# Minibinder design against a Moraxellaceae Defence against restriction A protein

An arginine on a target loop, surrounded by charged and polar binder side chains, was the most distinctive residue of this site. It belonged to the Defence against restriction A N-terminal domain-containing protein from Moraxellaceae.

Target sequence: MKLSEITEKTSLVSDFVKRLAKTARQQVVVVDVLRVSRVSGASARPVHIALDGGQVVKLYIREAPESDQPDGLDIFRIDINSKTQPTTGDFDNSYKPSFNASVDEIAKLVSQGQKAFSARRARAQVTRTKRNRAPANKAQTLKSLLEEAAELDKVITVKTKEKQDLEAQLEKVKQQNAA

Starting minibinder, 94 residues: GKILKLIEKLIKLLNENNLEEFMKVMNEVKDYEEKIFDKHPDIDSHEIDEIFFNIKAKFKMYKKGEELSDDIKEEIKEDLLKIAKIMEEIEDQD

This is the structural model for those sequences.
Amino acid sequence: MKLSEITEKTSLVSDFVKRLAKTARQQVVVVDVLRVSRVSGASARPVHIALDGGQVVKLYIREAPESDQPDGLDIFRIDINSKTQPTTGDFDNSYKPSFNASVDEIAKLVSQGQKAFSARRARAQVTRTKRNRAPANKAQTLKSLLEEAAELDKVITVKTKEKQDLEAQLEKVKQQNAA
Amino acid sequence: GKILKLIEKLIKLLNENNLEEFMKVMNEVKDYEEKIFDKHPDIDSHEIDEIFFNIKAKFKMYKKGEELSDDIKEEIKEDLLKIAKIMEEIEDQD
């Protein structure tokens, strides 16, 4: 299977998500399959899984056409929030007991880390509120972006006219060369 | 240009709790972003894709009849400003 064909319904993804949610005893809020990108020296299809405790599990999938896995896919990196986990587990879903045990290790880290994650997020929200408490700061930031955009609109108008003039000159040169 | 006008509209809709129209405009922003990145295959989209995911996850967590808290609204506004900055920087390279 090509990376571009992966969806949330691809068996490797759906099996991981179902087992993760079951073992972590949390509900899945979002599963997104992101665009192909370069990760750890490989072309990867990232899959982000948001759970109702606020944590995010990220899967990084590569093509593995020589493997015995059903779709020729390999999960080669897993992040929980911002921390990459050791990928010592067997994420080949053709062997369900081993696959399930490996997913259960990730689910255990999610469950065991939930209290600490929630506490860190609560502290970060308090700090953010203190920094952003002045409505003038937000209005000034948006105003600055709108002023910058207005200046860019002026540049775009000038560049668009310059492009049109060059296109007219190119057409004139093409007519001269055809003669 | 267009992206900042769309982001400004999203912030207004979020403040008004008009979440249905917010999602419509958010889909328009995503479609516009995809068109820009299709024209620039050498530019990595992973950073902006994560920001869109973060907004979606925050929004979906509260969509089930809950109102978005002011803290979550502020997080979404910050994410929207990051999207605006990234997309303007790419358009400046054109």

All structures and binding outcomes here were computational estimates, and none was measured.

At the start, binder helix 3 lay across the target's strands, helix 2 approached the loop arginine, R35, and helices 1 and 4 met the target's helical region. Each variant was made from the best design so far, called the parent, and compared with it.

## 1. E74Q + E75D + L81Y

The predicted affinity of E74Q + E75D + L81Y was lower than the parent's. On binder helix 4, Q74 lost the salt bridge to target K138. The shorter D75 paired with target R128 but gave up R121 and Q125, while Y81 only grazed target L146 where leucine had rested against L142 and L145. Any of these losses could have mattered, and the swaps were dropped.

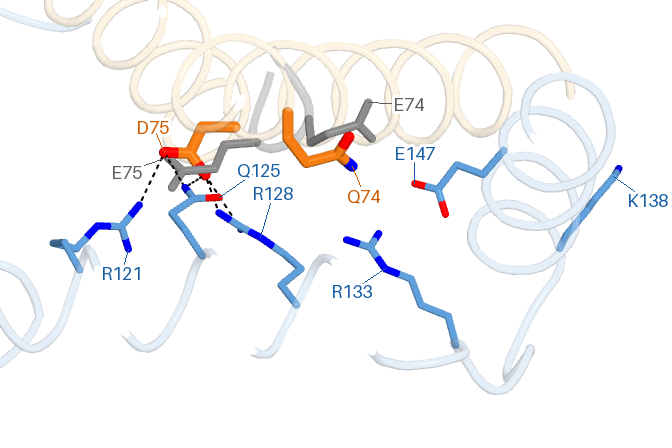
Binder E75D and E74Q near target R121, Q125, R128 and K138, with old side chains gray, new ones orange and target residues blue. Only one of the repeated predictions is pictured each time, with dashes for its possible hydrogen bonds; the description keeps to bonds found in a majority of the models.

## 2. E8L + I11W + E74Y

When E8L + I11W + E74Y was introduced, modelled binding declined. On binder helix 1, L8 touched target L146 and E147, and the bulky W11 spread over A139, L142, K143 and L146. Binder Y74 lay against target K138 and L142 but could not form the old salt bridge, and binder E75 and E78 lost theirs too. The added nonpolar contact apparently did not repay the lost charge pairs, and the parent stayed.

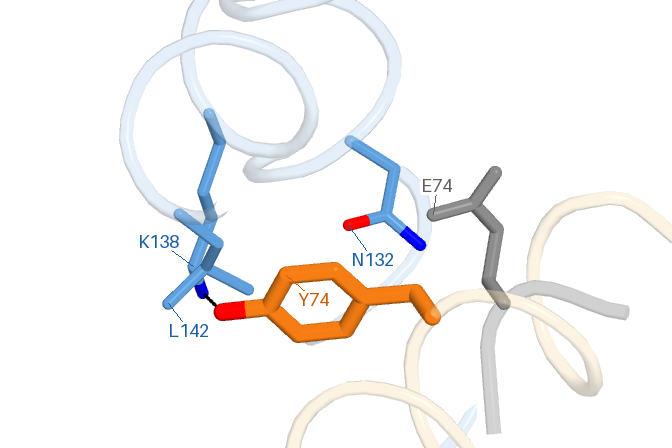
Binder E74Y beside target N132, K138 and L142.

## 3. D71H

The D71H variant was predicted to bind about as well as the parent. On binder helix 4, aspartate had hydrogen-bonded to target T129; histidine instead leaned on Q125 and R128 and hydrogen-bonded to the latter. Other contacts fell away, including the bridge from binder E74 to target K138, so gains and losses may have cancelled. The swap was not kept.

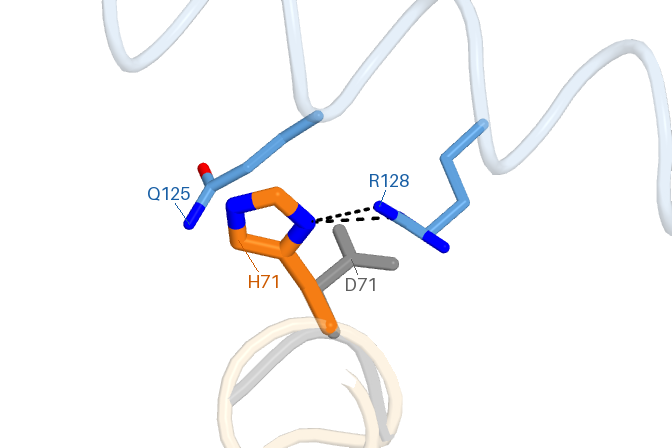
Binder D71H near target Q125 and R128, with the old binder laid onto the new pose.

## 4. F53V

F53V gave a far worse predicted binder. From binder helix 3, the phenylalanine ring had covered V30, D32, H48, A50 and V56 on the target's strands. With valine, the binder could not be placed reliably. The small, branched side chain was probably unable to span this largely nonpolar patch, and F53 was retained.

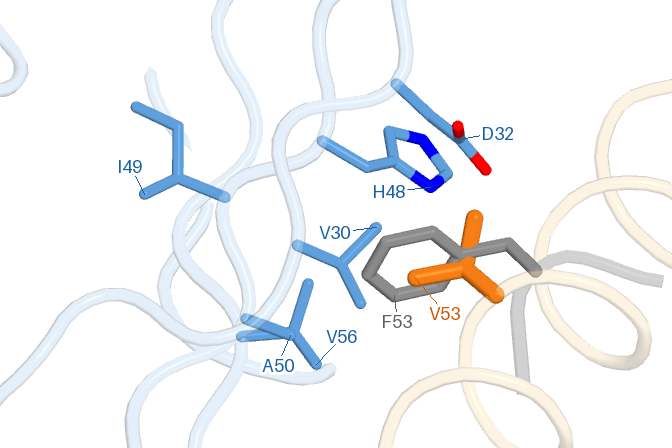
Binder F53V with target V30, D32, H48, I49, A50 and V56.

## 5. E34N + D49E + A57T

Computed affinity was higher for E34N + D49E + A57T, which became the parent. On binder helix 2, N34 hydrogen-bonded to target R35, which glutamate had only brushed. On helix 3, the longer E49 lay along target L34 and R35, trading aspartate's salt bridge for a hydrogen bond to the R35 backbone, and T57 settled against target A50.

The pose shifted, and binder D38 replaced E33 as a salt-bridge partner of R35. A better fit around that loop was a plausible cause, though no single swap could be credited.

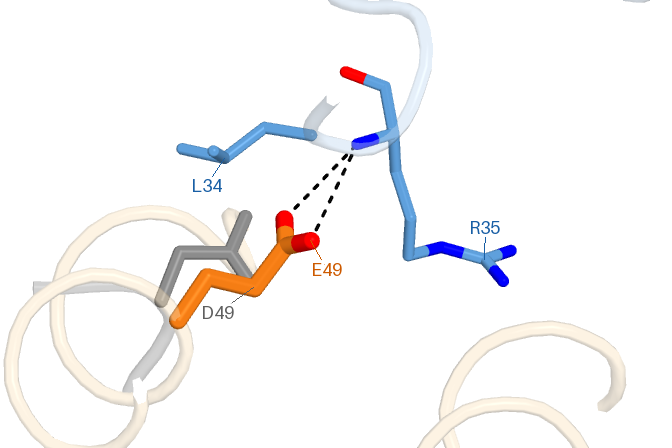
Binder D49E at target L34 and R35, with the old binder laid onto the new pose.

## 6. E8L

With E8L in the new parent, predicted binding held steady. E8 on binder helix 1 no longer had a stable partner, and leucine reached target A149 in a shifted pose. Meanwhile, binder E75 stopped resting against target R128. The small nonpolar gain seemed to bring no net benefit, and the swap was left out.

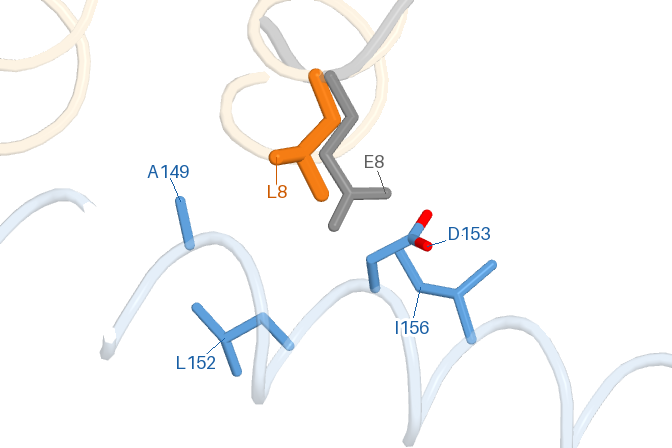
Binder E8L near target A149, L152, D153 and I156, with the old binder laid onto the new pose.

## 7. L4R + E49D + E50A

The L4R + E49D + E50A variant was expected to bind worse and was set aside. Binder position 4 had no lasting contact either way. As the pose moved, D49 kept target L34 but lost R35 and its backbone hydrogen bond, while binder A50 lost the salt bridge to target K58. Shortening these two helix 3 side chains was the likeliest cause, although binder E75 also lost its bridge to target R128.

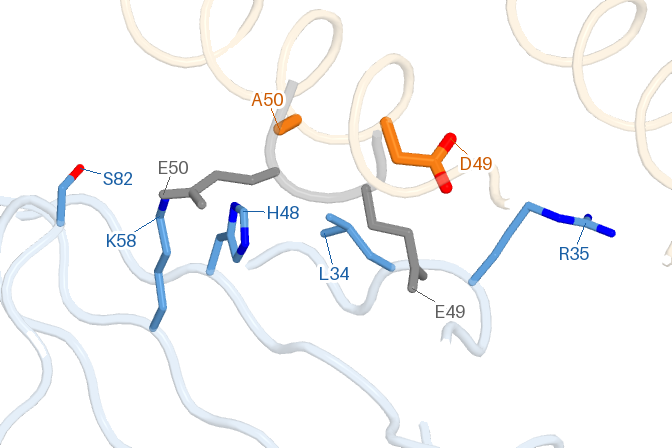
Binder E49D and E50A with target L34, R35, H48 and K58.

## 8. F37N

F37N made a worse binder in the prediction and was not adopted. Both side chains at this helix 2 position touched target R35, but the pose shifted and binder N34 lost its hydrogen bond to that arginine. An aromatic ring offers arginine a broad surface, which may have held it in place for neighbouring polar groups.

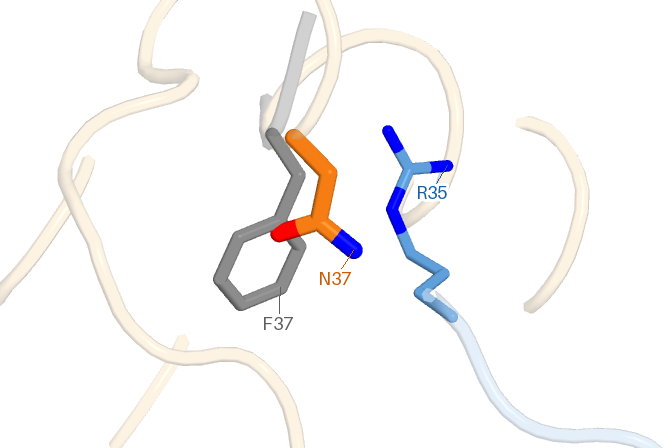
Binder F37N at target R35, with the old binder laid onto the new pose.

## 9. S45E

The modelled affinity of S45E was far below the parent's. Serine, in the binder loop before helix 3, had only skimmed target R35, and the variant yielded no trustworthy pose. An acid can complement arginine, but binder D38 and E49 were already close to R35, so crowding or repulsion among acids was possible. Serine stayed.

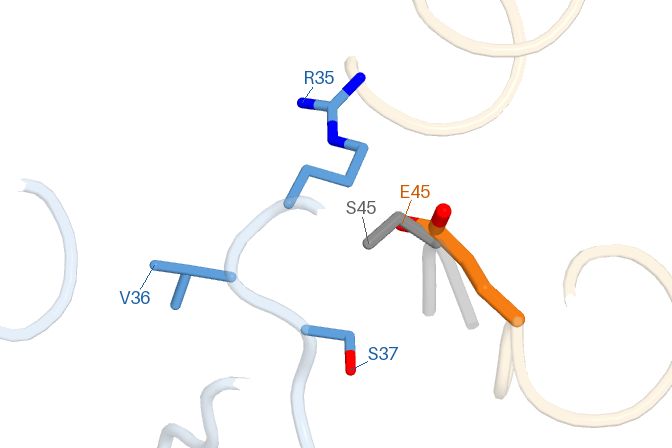
Binder S45E near target R35, V36 and S37.

## 10. H46R

When H46R was introduced, predicted binding improved. Histidine at the start of binder helix 3 had made only glancing contact with target L34. Arginine lay against target S37 and P46, and the shifted pose brought binder L81 onto target L142. No new salt bridge appeared, suggesting that reach mattered more than charge. This variant became the parent.

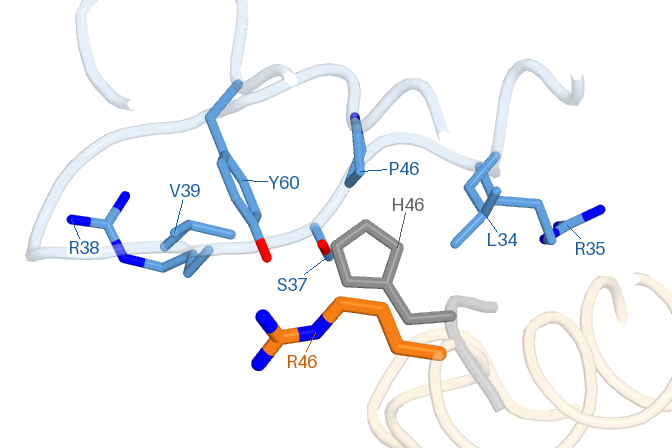
Binder H46R among target L34, S37, V39, P46 and Y60.

## 11. D38N + A84F + I90V

D38N + A84F + I90V produced a better predicted binder, and all three swaps were carried forward. On binder helix 2, N38 gave up the salt bridge to target R35, while binder E33 regained its own and S45 formed a hydrogen bond to R35. Binder K30 also brought its positive charge near the arginine again. Neither F84 nor V90 on helix 4 held a target contact. Rearrangement around R35 may have helped, but the contacts did not clearly explain the gain.

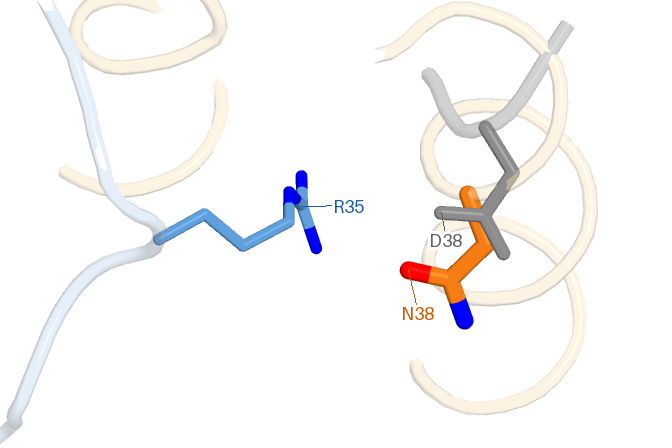
Binder D38N beside target R35.

## 12. E49L

Computed affinity fell sharply with E49L, which was discarded. Binder E49 had rested on target L34 and R35, engaging the arginine through both a backbone hydrogen bond and a salt bridge. Leucine could supply neither polar interaction, which probably explained why no dependable pose emerged.

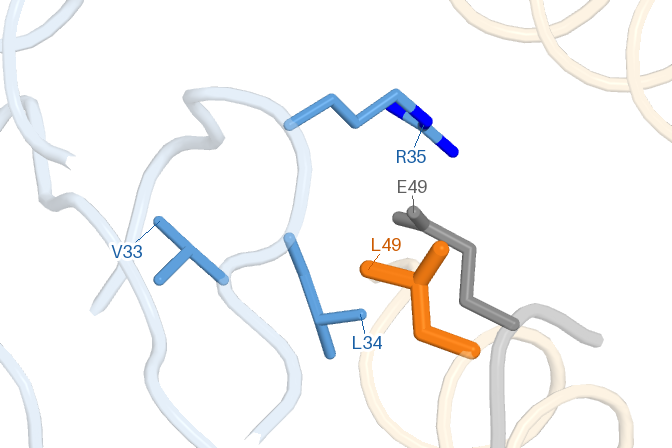
Binder E49L with target V33, L34 and R35.

## 13. F53Y + E75F + E78K

With F53Y + E75F + E78K, modelled binding declined steeply, and the parent stood. The variant had no reliable placement on the target. Tyrosine added a hydroxyl where binder F53 had met the mostly nonpolar strand patch. On helix 4, F75 removed an acid paired with target R128, and K78 reversed a charge that had faced R128 and R131. Each was a plausible liability, but their effects could not be separated.

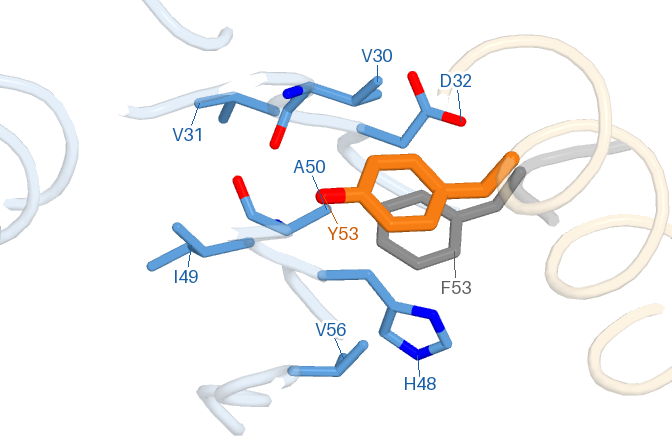
Binder F53Y near target V30, H48, A50 and V56, with the variant laid onto the earlier design's pose.

## 14. I48V + E50D + E75A

The I48V + E50D + E75A variant was predicted to bind far worse and was dropped. Binder V48 lost a faint contact with target R35. Binder D50 kept its charge but scarcely reached target H48 and K58, losing the salt bridge to the lysine, and A75 lost the bridge to target R128. Breaking charge pairs on both the strands and the helical region probably outweighed a new hydrogen bond from binder N38 to R35.

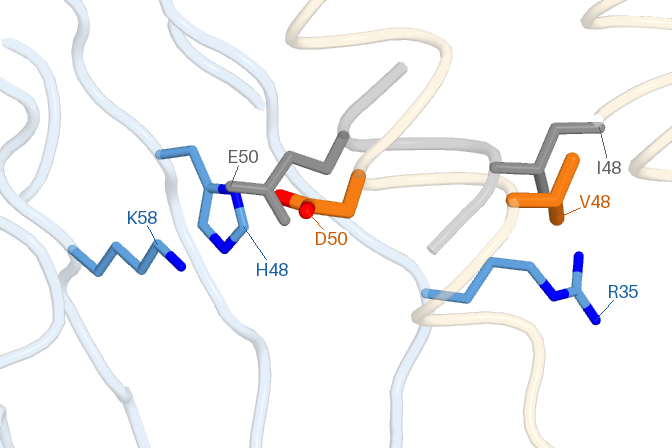
Binder E50D and I48V with target R35, H48 and K58.

## 15. R46V + E49A + E75S

R46V + E49A + E75S gave a much poorer computed binder, leaving the parent unchanged. Binder R46 had stretched across target L34, S37, V39 and P46, while E49 had held target R35 and E75 had paired with target R128. No credible pose was found, presumably because the short replacements lacked the reach and charge for these contacts.

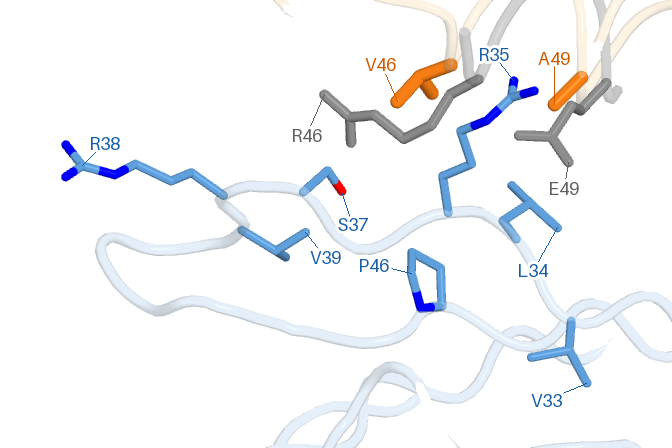
Binder R46V and E49A near target L34, R35, S37, V39 and P46.

## 16. G1K

The predicted affinity of G1K was about the same as the parent's. The binder's first residue made no persistent target contact as glycine or lysine, so the added charge seemingly had nothing to act on. Glycine was kept.

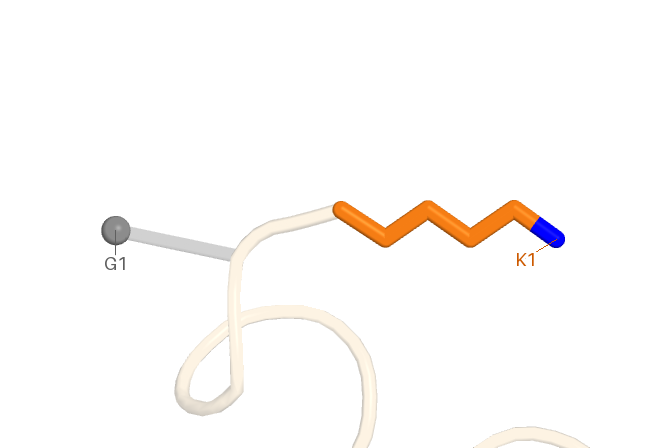
Binder G1K, with the old binder laid onto the new pose and no target residue close enough to draw.

## 17. L4M

When L4M was introduced, modelled binding held steady. Leucine and methionine on binder helix 1 both sat against target A149, consistent with one medium-sized nonpolar side chain standing in for another. The swap was not carried forward.

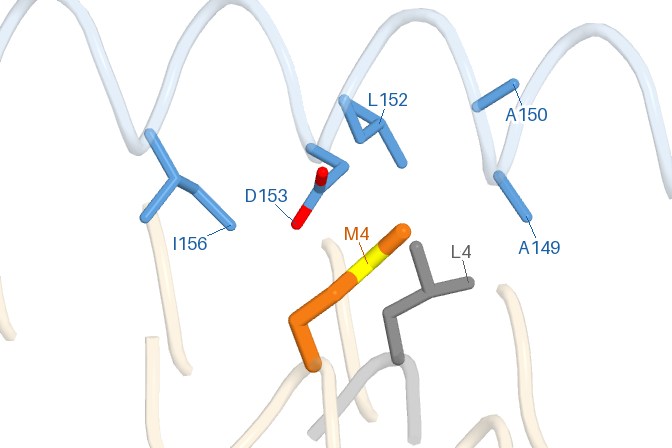
Binder L4M near target A149, L152 and D153.

## 18. E50S + F53V + E88M

The E50S + F53V + E88M variant was expected to bind far worse and was rejected. Binder S50 reduced the salt bridge with target K58 to a hydrogen bond, and V53 kept only target H48 from the patch the ring had covered. In the shifted pose, binder R46 left target L34, S37 and V39 for Y60 and approached the like-charged R77. On helix 4, M88 gained target L152, D153 and I156, apparently too little to offset the losses along helix 3.

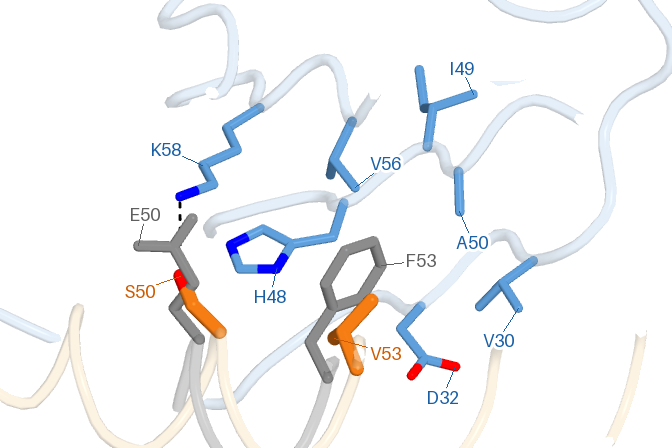
Binder F53V and E50S with target V30, H48, A50, V56 and K58.

## The final design and what the target wanted

Variant 11 was the overall best and was predicted to bind far better than the start, with a confidently modelled interface. It carried E34N + D38N + H46R + D49E + A57T + A84F + I90V.

Final sequence: GKILKLIEKLIKLLNENNLEEFMKVMNEVKDYENKIFNKHPDIDSREIEEIFFNIKTKFKMYKKGEELSDDIKEEIKEDLLKIFKIMEEVEDQD

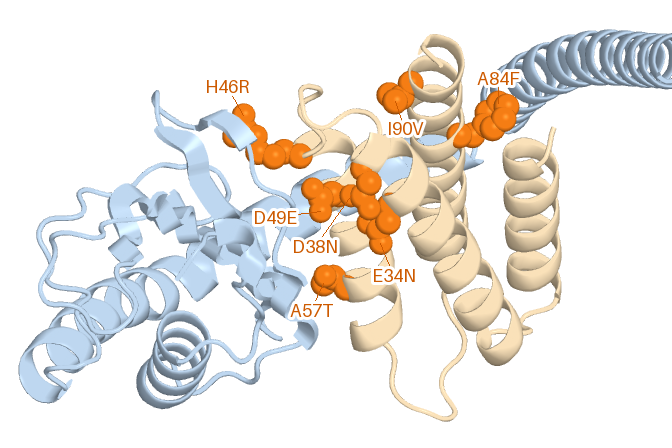
The final complex, with the target pale blue, the binder pale orange and side chains that differ from the start as orange spheres.

The predictions favored an interface built on binder helix 3. Single swaps supported phenylalanine at 53 over the target's nonpolar strand patch, glutamate at 49 against target R35, and a long arginine at 46 reaching target S37 and P46. Around R35, they also favored an aromatic ring at binder position 37 and a small serine at 45.

Combined swaps gave less direct support for glutamate at binder position 50, facing target K58, and at 75 and 78, facing the target's R128 and R131 patch. The predictions argued against shortening or neutralizing the interface glutamates, shrinking binder F53, or placing glutamate at 45. Extra nonpolar contact with the target's helical region brought no predicted gain when tried alone, and did not rescue variants that lost salt bridges or the ring's coverage of the strands.